# Side-chain choices for a minibinder against an Eggerthellales nucleotidyltransferase domain

The site on this nucleotidyltransferase domain-containing protein from Eggerthellales posed a problem of mixed chemistry. Hydrophobic and aromatic side chains lay among acidic ones on a surface built from helices, strand and loops. A binder had to cover the nonpolar parts while leaving the charged groups either a partner or access to water.

Target sequence: MLQLNDIAEVTKSIASDFDIERIYLFGSYARNEATEASDIDLCLETGSTFSLFNAGAFVSALEDSLNIPIDMVSQDGLYEFAYKGYLRDRVLLYERGR

Starting minibinder, 81 residues: SLLAALKQKEQEVKYTLNILFKAFFKVYRKWKKIVKSGSESSDDKKQIAIKLAIMQMLNYEFEKAKALLRETQRQIAELEN

Computed backbone of the complex, before any changes:
């Protein structure tokens, strides 16, 4: 099972090539409850030029490097019933210019 | 109330964005698997093209929903002032 620091380092390395403002980890990995069956849950906050095709390329690069399935969401797609848990649990993995 | 209706619409659009996002990734993974195989078969070339067309349609719908979300959020902000 990957540690948070390992996920963060790979994420930072890959994200710098994309129009991404921030990436948050959430779900079981963020709560330190992940099992071998767990997906890595990521939420992206993106720039204006970022497309779903860019998102696909990003997820693919992450999955190739981490060998764990990525369940990715856009911040715009976080609806109310999921949002409170997300805000409570999220961990910043990447922020542009940091 | 109008504000309550707009907030409900905002949540429905966010849910739609989430569905489109996940649907896109499902097709993207299948597309990548075929591309990565290096197959030159006529059937695989057709599937690559079909999956690209589906992804383009999903991306178009995603951008439409994003625009609707932004407009909905603008209207909410106007009423909360």
């Amino acid at each position: 099972m990957l540690q948070l620091n390992d996920i963060a380092e790979v994420t930072k390395s890959i994200a710098s090539d994309f129009d991404i403002e921030r990436i948050y980890l959430f779900g079981s990995y963020a709560r330190n409850e992940a099992t071998e069956a767990s997906d890595i849950d990521l939420c992206l906050e993106t720039g204006s030029t970022f497309s779903l095709f860019n998102a696909g390329a990003f997820v693919s690069a992450l999955e190739d490097s981490l060998n764990i399935p990525i369940d990715m969401v856009s911040q715009d797609g976080l609806y109310e019933f999921a949002y409170k848990g997300y805000l409570r649990d999220r961990v910043l993995l990447y922020e542009r210019g940091r | 109330s109008l504000l309550a209706a707009l907030k409900q619409k905002e949540q429905e659009v966010k849910y739609t964005l989430n569905i489109l996002f996940k649907a896109f990734f499902k097709v993207y993974r299948k597309w990548k698997k075929i591309v990565k195989s290096g197959s030159e078969s006529s059937d695989d070339k057709k599937q690559i093209a079909i999956k690209l067309a589906i992804m383009q349609m999903l991306n178009y719908e995603f951008e439409k929903a994003k625009a609707l979300l932004r407009e909905t959020q603008r209207q909410i902000a106007e009423l909360e002032n």

Binder helix 1 ran across the site from target Y79 and E80 to S60 and D64, while helix 2 met target L52, F53 and D76. Each variant carried one mutation and was compared with its parent, the best design up to that point. All structures and changes in binding were computed, and none was checked by experiment.

## K32->Y

Binder K32, on helix 1, lay against target S60, hydrogen-bonded to it and formed a salt bridge with D64. Tyrosine here was predicted to strengthen binding, and the variant became the parent. Y32 rested on target S60 and D64 and hydrogen-bonded to the latter. Its broad ring may have covered this helical surface better, outweighing the loss of contacts from binder K14 to target G77 and binder F21 to target A55.

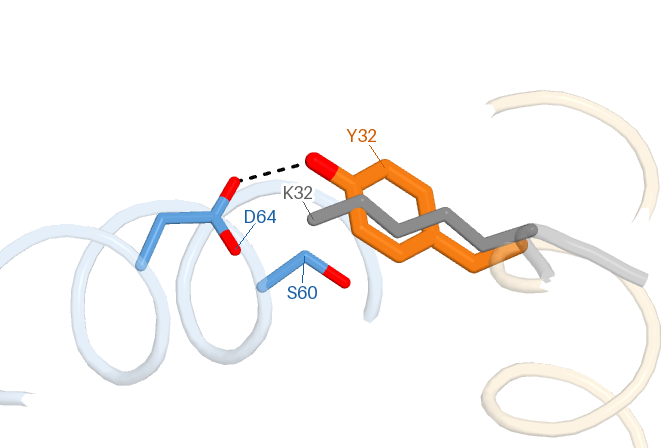
K32->Y beside target S60 and D64, with the old side chain in gray, the new one in orange and target residues in blue. These views use one predicted model apiece and draw its polar contacts as dashes; the discussion ignores those that don't recur across predictions.

## R70->K

On binder helix 2, R70 formed a salt bridge with target D76. With lysine in its place, predicted binding was essentially unchanged, and the parent was kept. K70 made no lasting contact with the target, suggesting that the ion pair had contributed little.

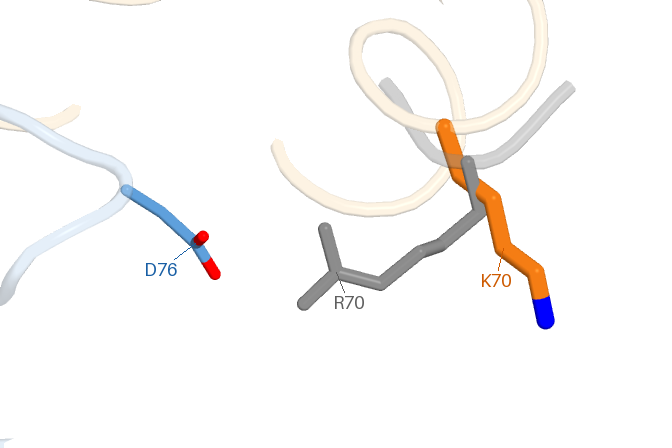
R70->K shown with target D76.

## L58->W

Binder L58, also on helix 2, only grazed target L52. The tryptophan variant was level with the parent by the score and was not carried forward. W58 made the same marginal contact, so the position probably lay too far from the target for extra bulk to matter.

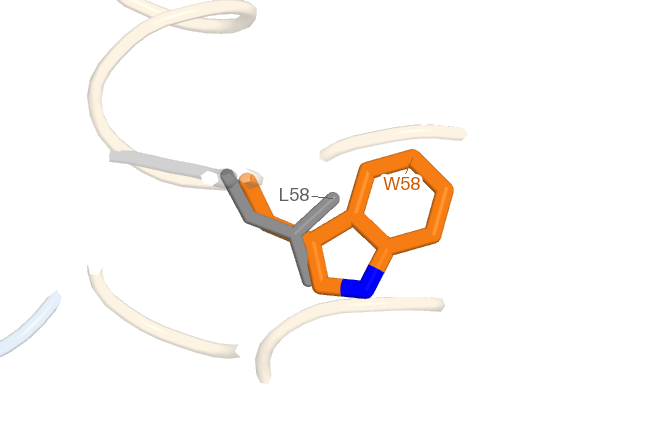
L58->W, with no target residue near enough to be drawn.

## N18->F

In the parent, N18 on binder helix 1 touched G77 in a target loop. Phenylalanine was predicted to boost binding and was retained. Its ring spanned target V73, G77 and Y79, and binder K22 gained a hydrogen bond to the backbone of target M72. A large nonpolar side chain likely suited this patch better than a small amide.

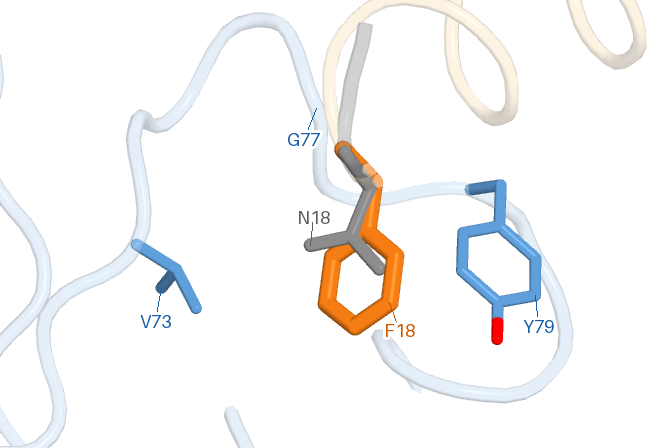
N18->F with target V73, G77 and Y79.

## N59->I

Binder N59, on helix 2, sat against target L52 and F53 and hydrogen-bonded to the L52 backbone. Changing it to isoleucine made the design less likely to bind, by the model, so asparagine stayed.

I59 touched only target L52, and its side chain could not hydrogen-bond. Target F53 also lost contact with binder Q56 while gaining binder Y28 and W31 as neighbors. Depriving a backbone group of its polar partner was a plausible cost, though the rearrangement may have contributed.

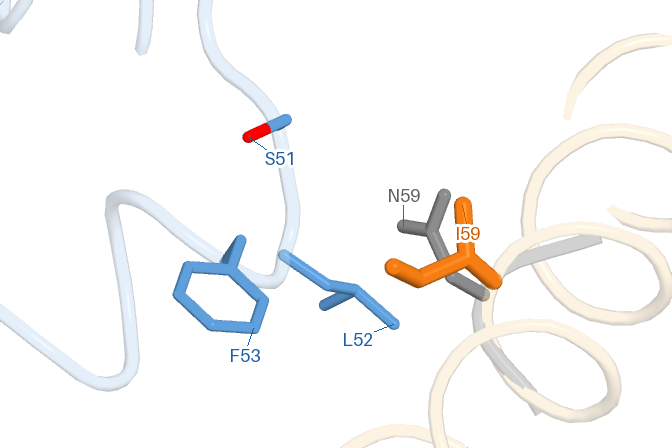
N59->I near target S51, L52 and F53.

## K36->R

Binder K36, on helix 1, formed a salt bridge with target D64. Arginine left predicted binding about where it was, and the parent stood. R36 merely brushed the aspartate, which suggested that this peripheral ion pair was dispensable.

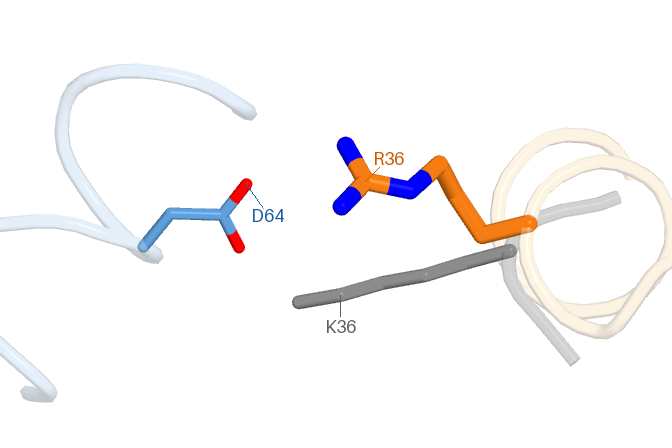
K36->R alongside target D64.

## N59->D

This mutation put aspartate in place of binder N59, which contacted target F53 and both touched and hydrogen-bonded to L52. The variant was about as likely to bind as the parent, by the model, and was not adopted. D59 preserved the backbone hydrogen bond and the F53 contact, though it no longer nestled against target L52. Together with the isoleucine result, this pointed to a need for a short hydrogen-bond acceptor.

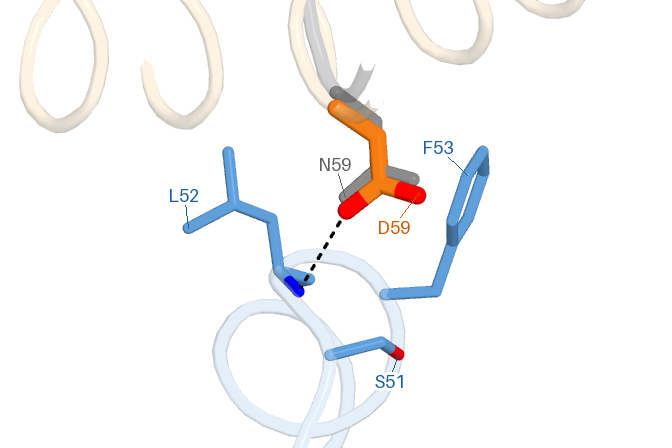
N59->D near target S51, L52 and F53.

## F24->V

From helix 1, binder F24 covered target L52 and F53. Predicted binding was reduced with valine, and phenylalanine was kept. V24 reached only target L52, and the hydrogen bond from binder Y28 to the backbone of target A57 disappeared. Valine was probably too short to cover the hydrophobic pair.

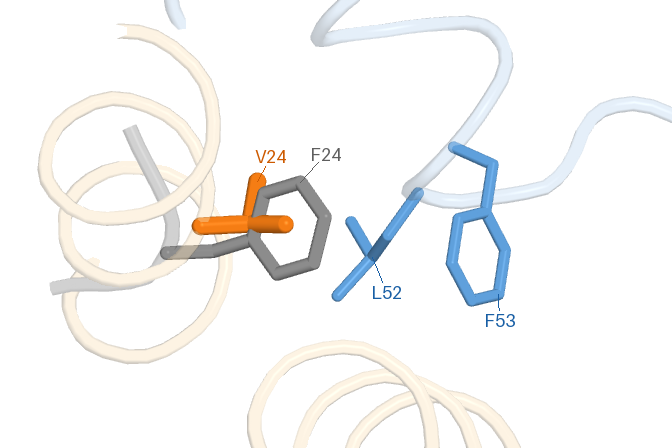
F24->V with target L52 and F53.

## L17->G

Binder L17, on helix 1, leaned against target D76. Glycine was predicted to weaken binding, so the parent remained. G17 had no stable target contact, and the losses spread: binder Q11 lost its hydrogen bond to the target E80 backbone, while binder K14 and F21 parted from target Y79 and S74, respectively. Both the missing side chain and glycine's tendency to loosen helices could have been responsible.

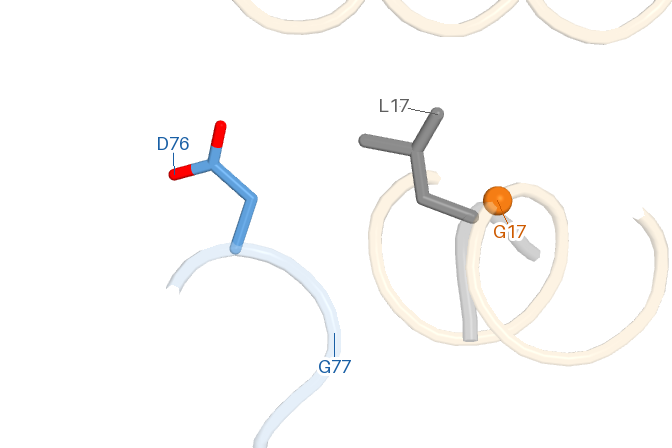
L17->G beside target D76 and G77.

## R29->E

Binder R29, on helix 1, formed a salt bridge with target E63 and a hydrogen bond to the backbone of target I70. Reversing its charge with glutamate was predicted to make little difference to binding, and arginine stayed. E29 lost both interactions and placed a negative charge near target E63. The contacts did not explain this tolerance, although water may have screened the charges.

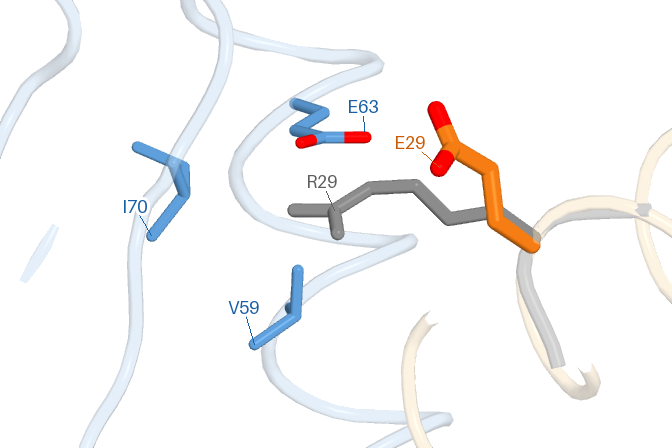
R29->E with target V59, E63 and I70.

## F25->L

The ring of binder F25, on helix 1, contacted target A55, G56, V59 and M72. The leucine variant was superior by the score and became the parent. L25 touched only target A55, so the contacts alone did not account for the gain. Leucine may have fitted a tight space with less strain, or favored the binder's helical shape.

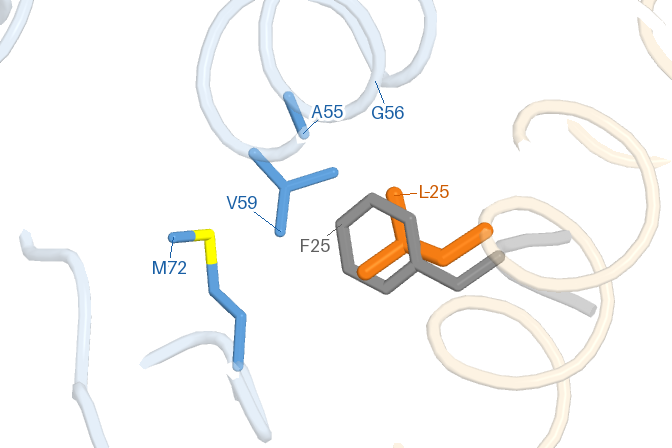
F25->L among target A55, G56, V59 and M72.

## F18->W

In this parent, binder F18 on helix 1 lay against target V73, G77, Y79 and also Y83. Enlarging it to tryptophan left predicted binding about the same, and phenylalanine was retained. W18 gave up target V73, kept the other contacts and added a hydrogen bond to Y83. The exchange may have balanced out, with either aromatic ring covering the loop adequately.

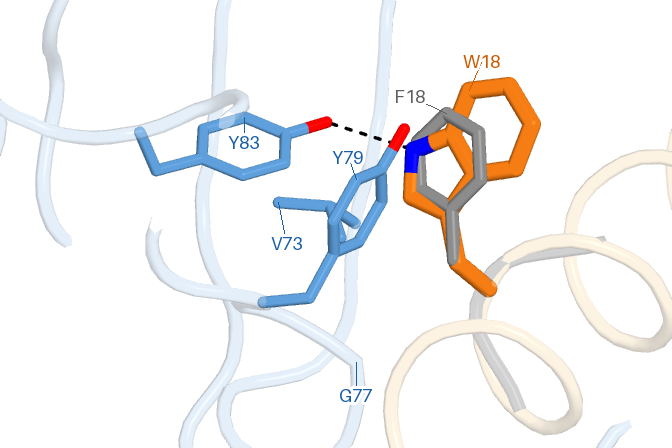
F18->W with target V73, G77, Y79 and Y83.

## L69->K

Binder L69, on helix 2, rested against target D76. Lysine was neither superior nor inferior by the score and was not taken forward. K69 formed a salt bridge with target D76 and a hydrogen bond to its backbone, while binder R70 lost its own bridge to that residue. One positive partner appeared to have replaced another.

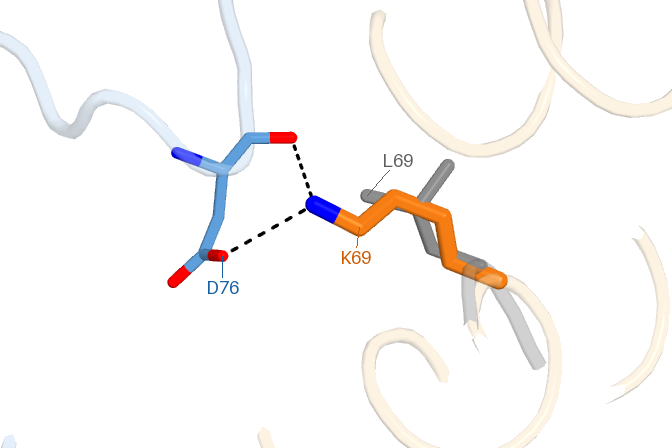
L69->K next to target D76.

## M55->R

On helix 2, binder M55 lay against target F53. Arginine was predicted to diminish binding, and methionine stayed.

R55 still touched target F53, but binder Y28 and N59 lost their hydrogen bonds to the backbones of target A57 and L52, respectively. New contacts from binder L25 to target M72 and binder R29 to target E63 apparently did not compensate. A long, charged side chain may have disturbed how the helices sat around this hydrophobic patch.

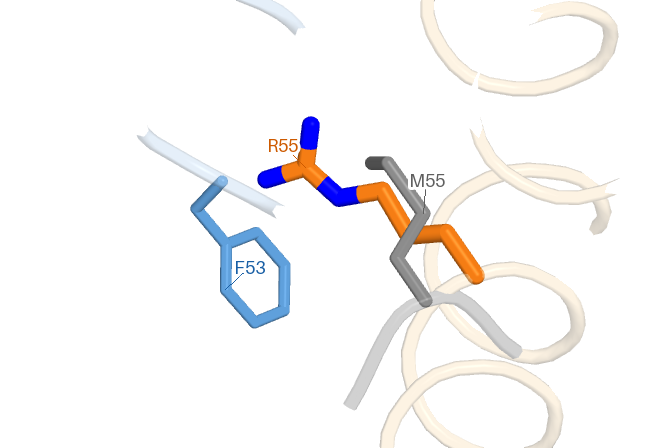
M55->R shown with target F53.

## Y32->R

Binder Y32, on helix 1, covered target S60 and D64 and hydrogen-bonded to the aspartate. Predicted binding held steady with arginine, and the parent kept tyrosine. R32 touched target S60 and formed a salt bridge with D64, while binder K36 lost its bridge there. An aromatic ring therefore seemed unnecessary. Tyrosine and arginine both offer a flat group that donates hydrogen bonds, which may have distinguished them from lysine.

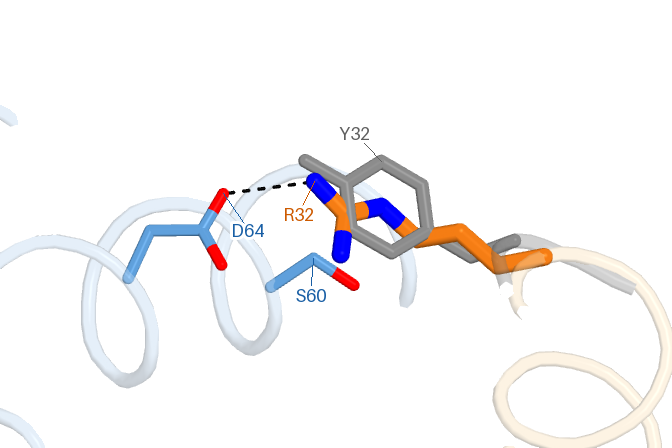
Y32->R beside target S60 and D64.

## F21->V

Binder F21, in the middle of helix 1, contacted target L52, A55, M72, V73 and S74. With valine, predicted binding was roughly unchanged, and the parent was kept. V21 made only glancing contact with target L52 and M72. The contacts left unexplained why so much packing could be lost at so little predicted cost.

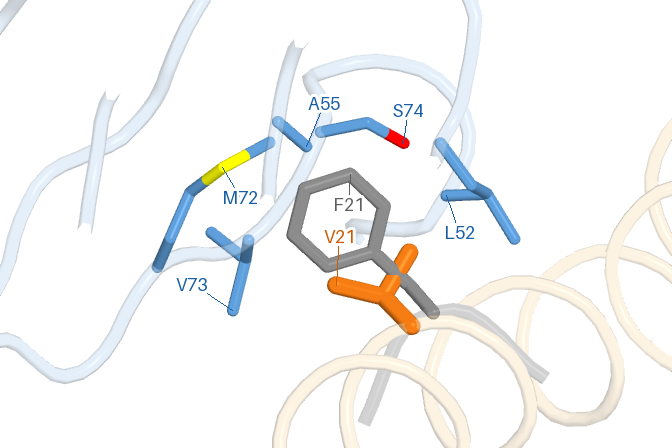
F21->V among target L52, A55, M72, V73 and S74.

## The design carrying N18->F, F25->L and K32->Y

The best design combined these three helix 1 mutations. It was far superior to the starting design by the score, and its interface was predicted with confidence.

Final sequence: SLLAALKQKEQEVKYTLFILFKAFLKVYRKWYKIVKSGSESSDDKKQIAIKLAIMQMLNYEFEKAKALLRETQRQIAELEN

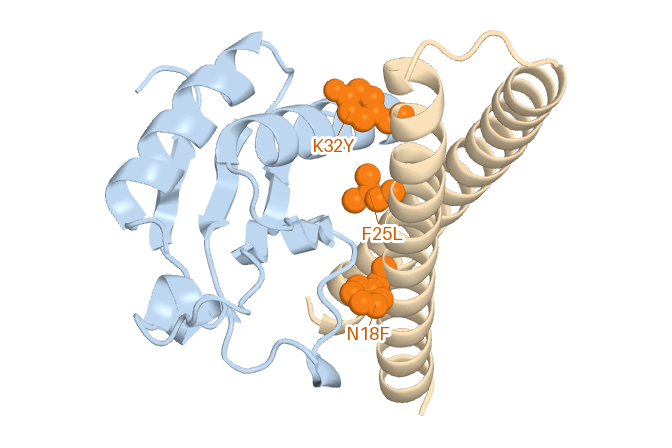
The whole final complex, with the target in pale blue, the binder in pale orange and side chains that differ from the start as orange spheres.

## What the predictions favored at this site

On binder helix 1, the predictions favored an aromatic residue at position 18, either phenylalanine or tryptophan, against the target loop around G77 and Y79. They preferred leucine to phenylalanine at binder position 25, facing target A55. At binder position 32, opposite target S60 and D64, tyrosine surpassed lysine, and arginine did about as well as tyrosine.

Target L52 and F53 appeared to anchor the modelled interface. Around them, the predictions favored a large hydrophobic ring at binder position 24, nonpolar methionine at 55, and asparagine or aspartate at 59 to hydrogen-bond to the target backbone. Binder L17 seemed to support the contacts along the target loop. The binder substitutions to avoid were glycine at 17, valine at 24, arginine at 55 and isoleucine at 59.

Altering salt bridges through binder positions 29, 36, 69 or 70 made little predicted difference, as did enlarging 58 or shrinking 21, though each change was tested only singly. Overall, the predictions favored well-fitted side chains and preserved hydrogen bonds to the backbone of the target helix over simply adding contacts or charge pairs.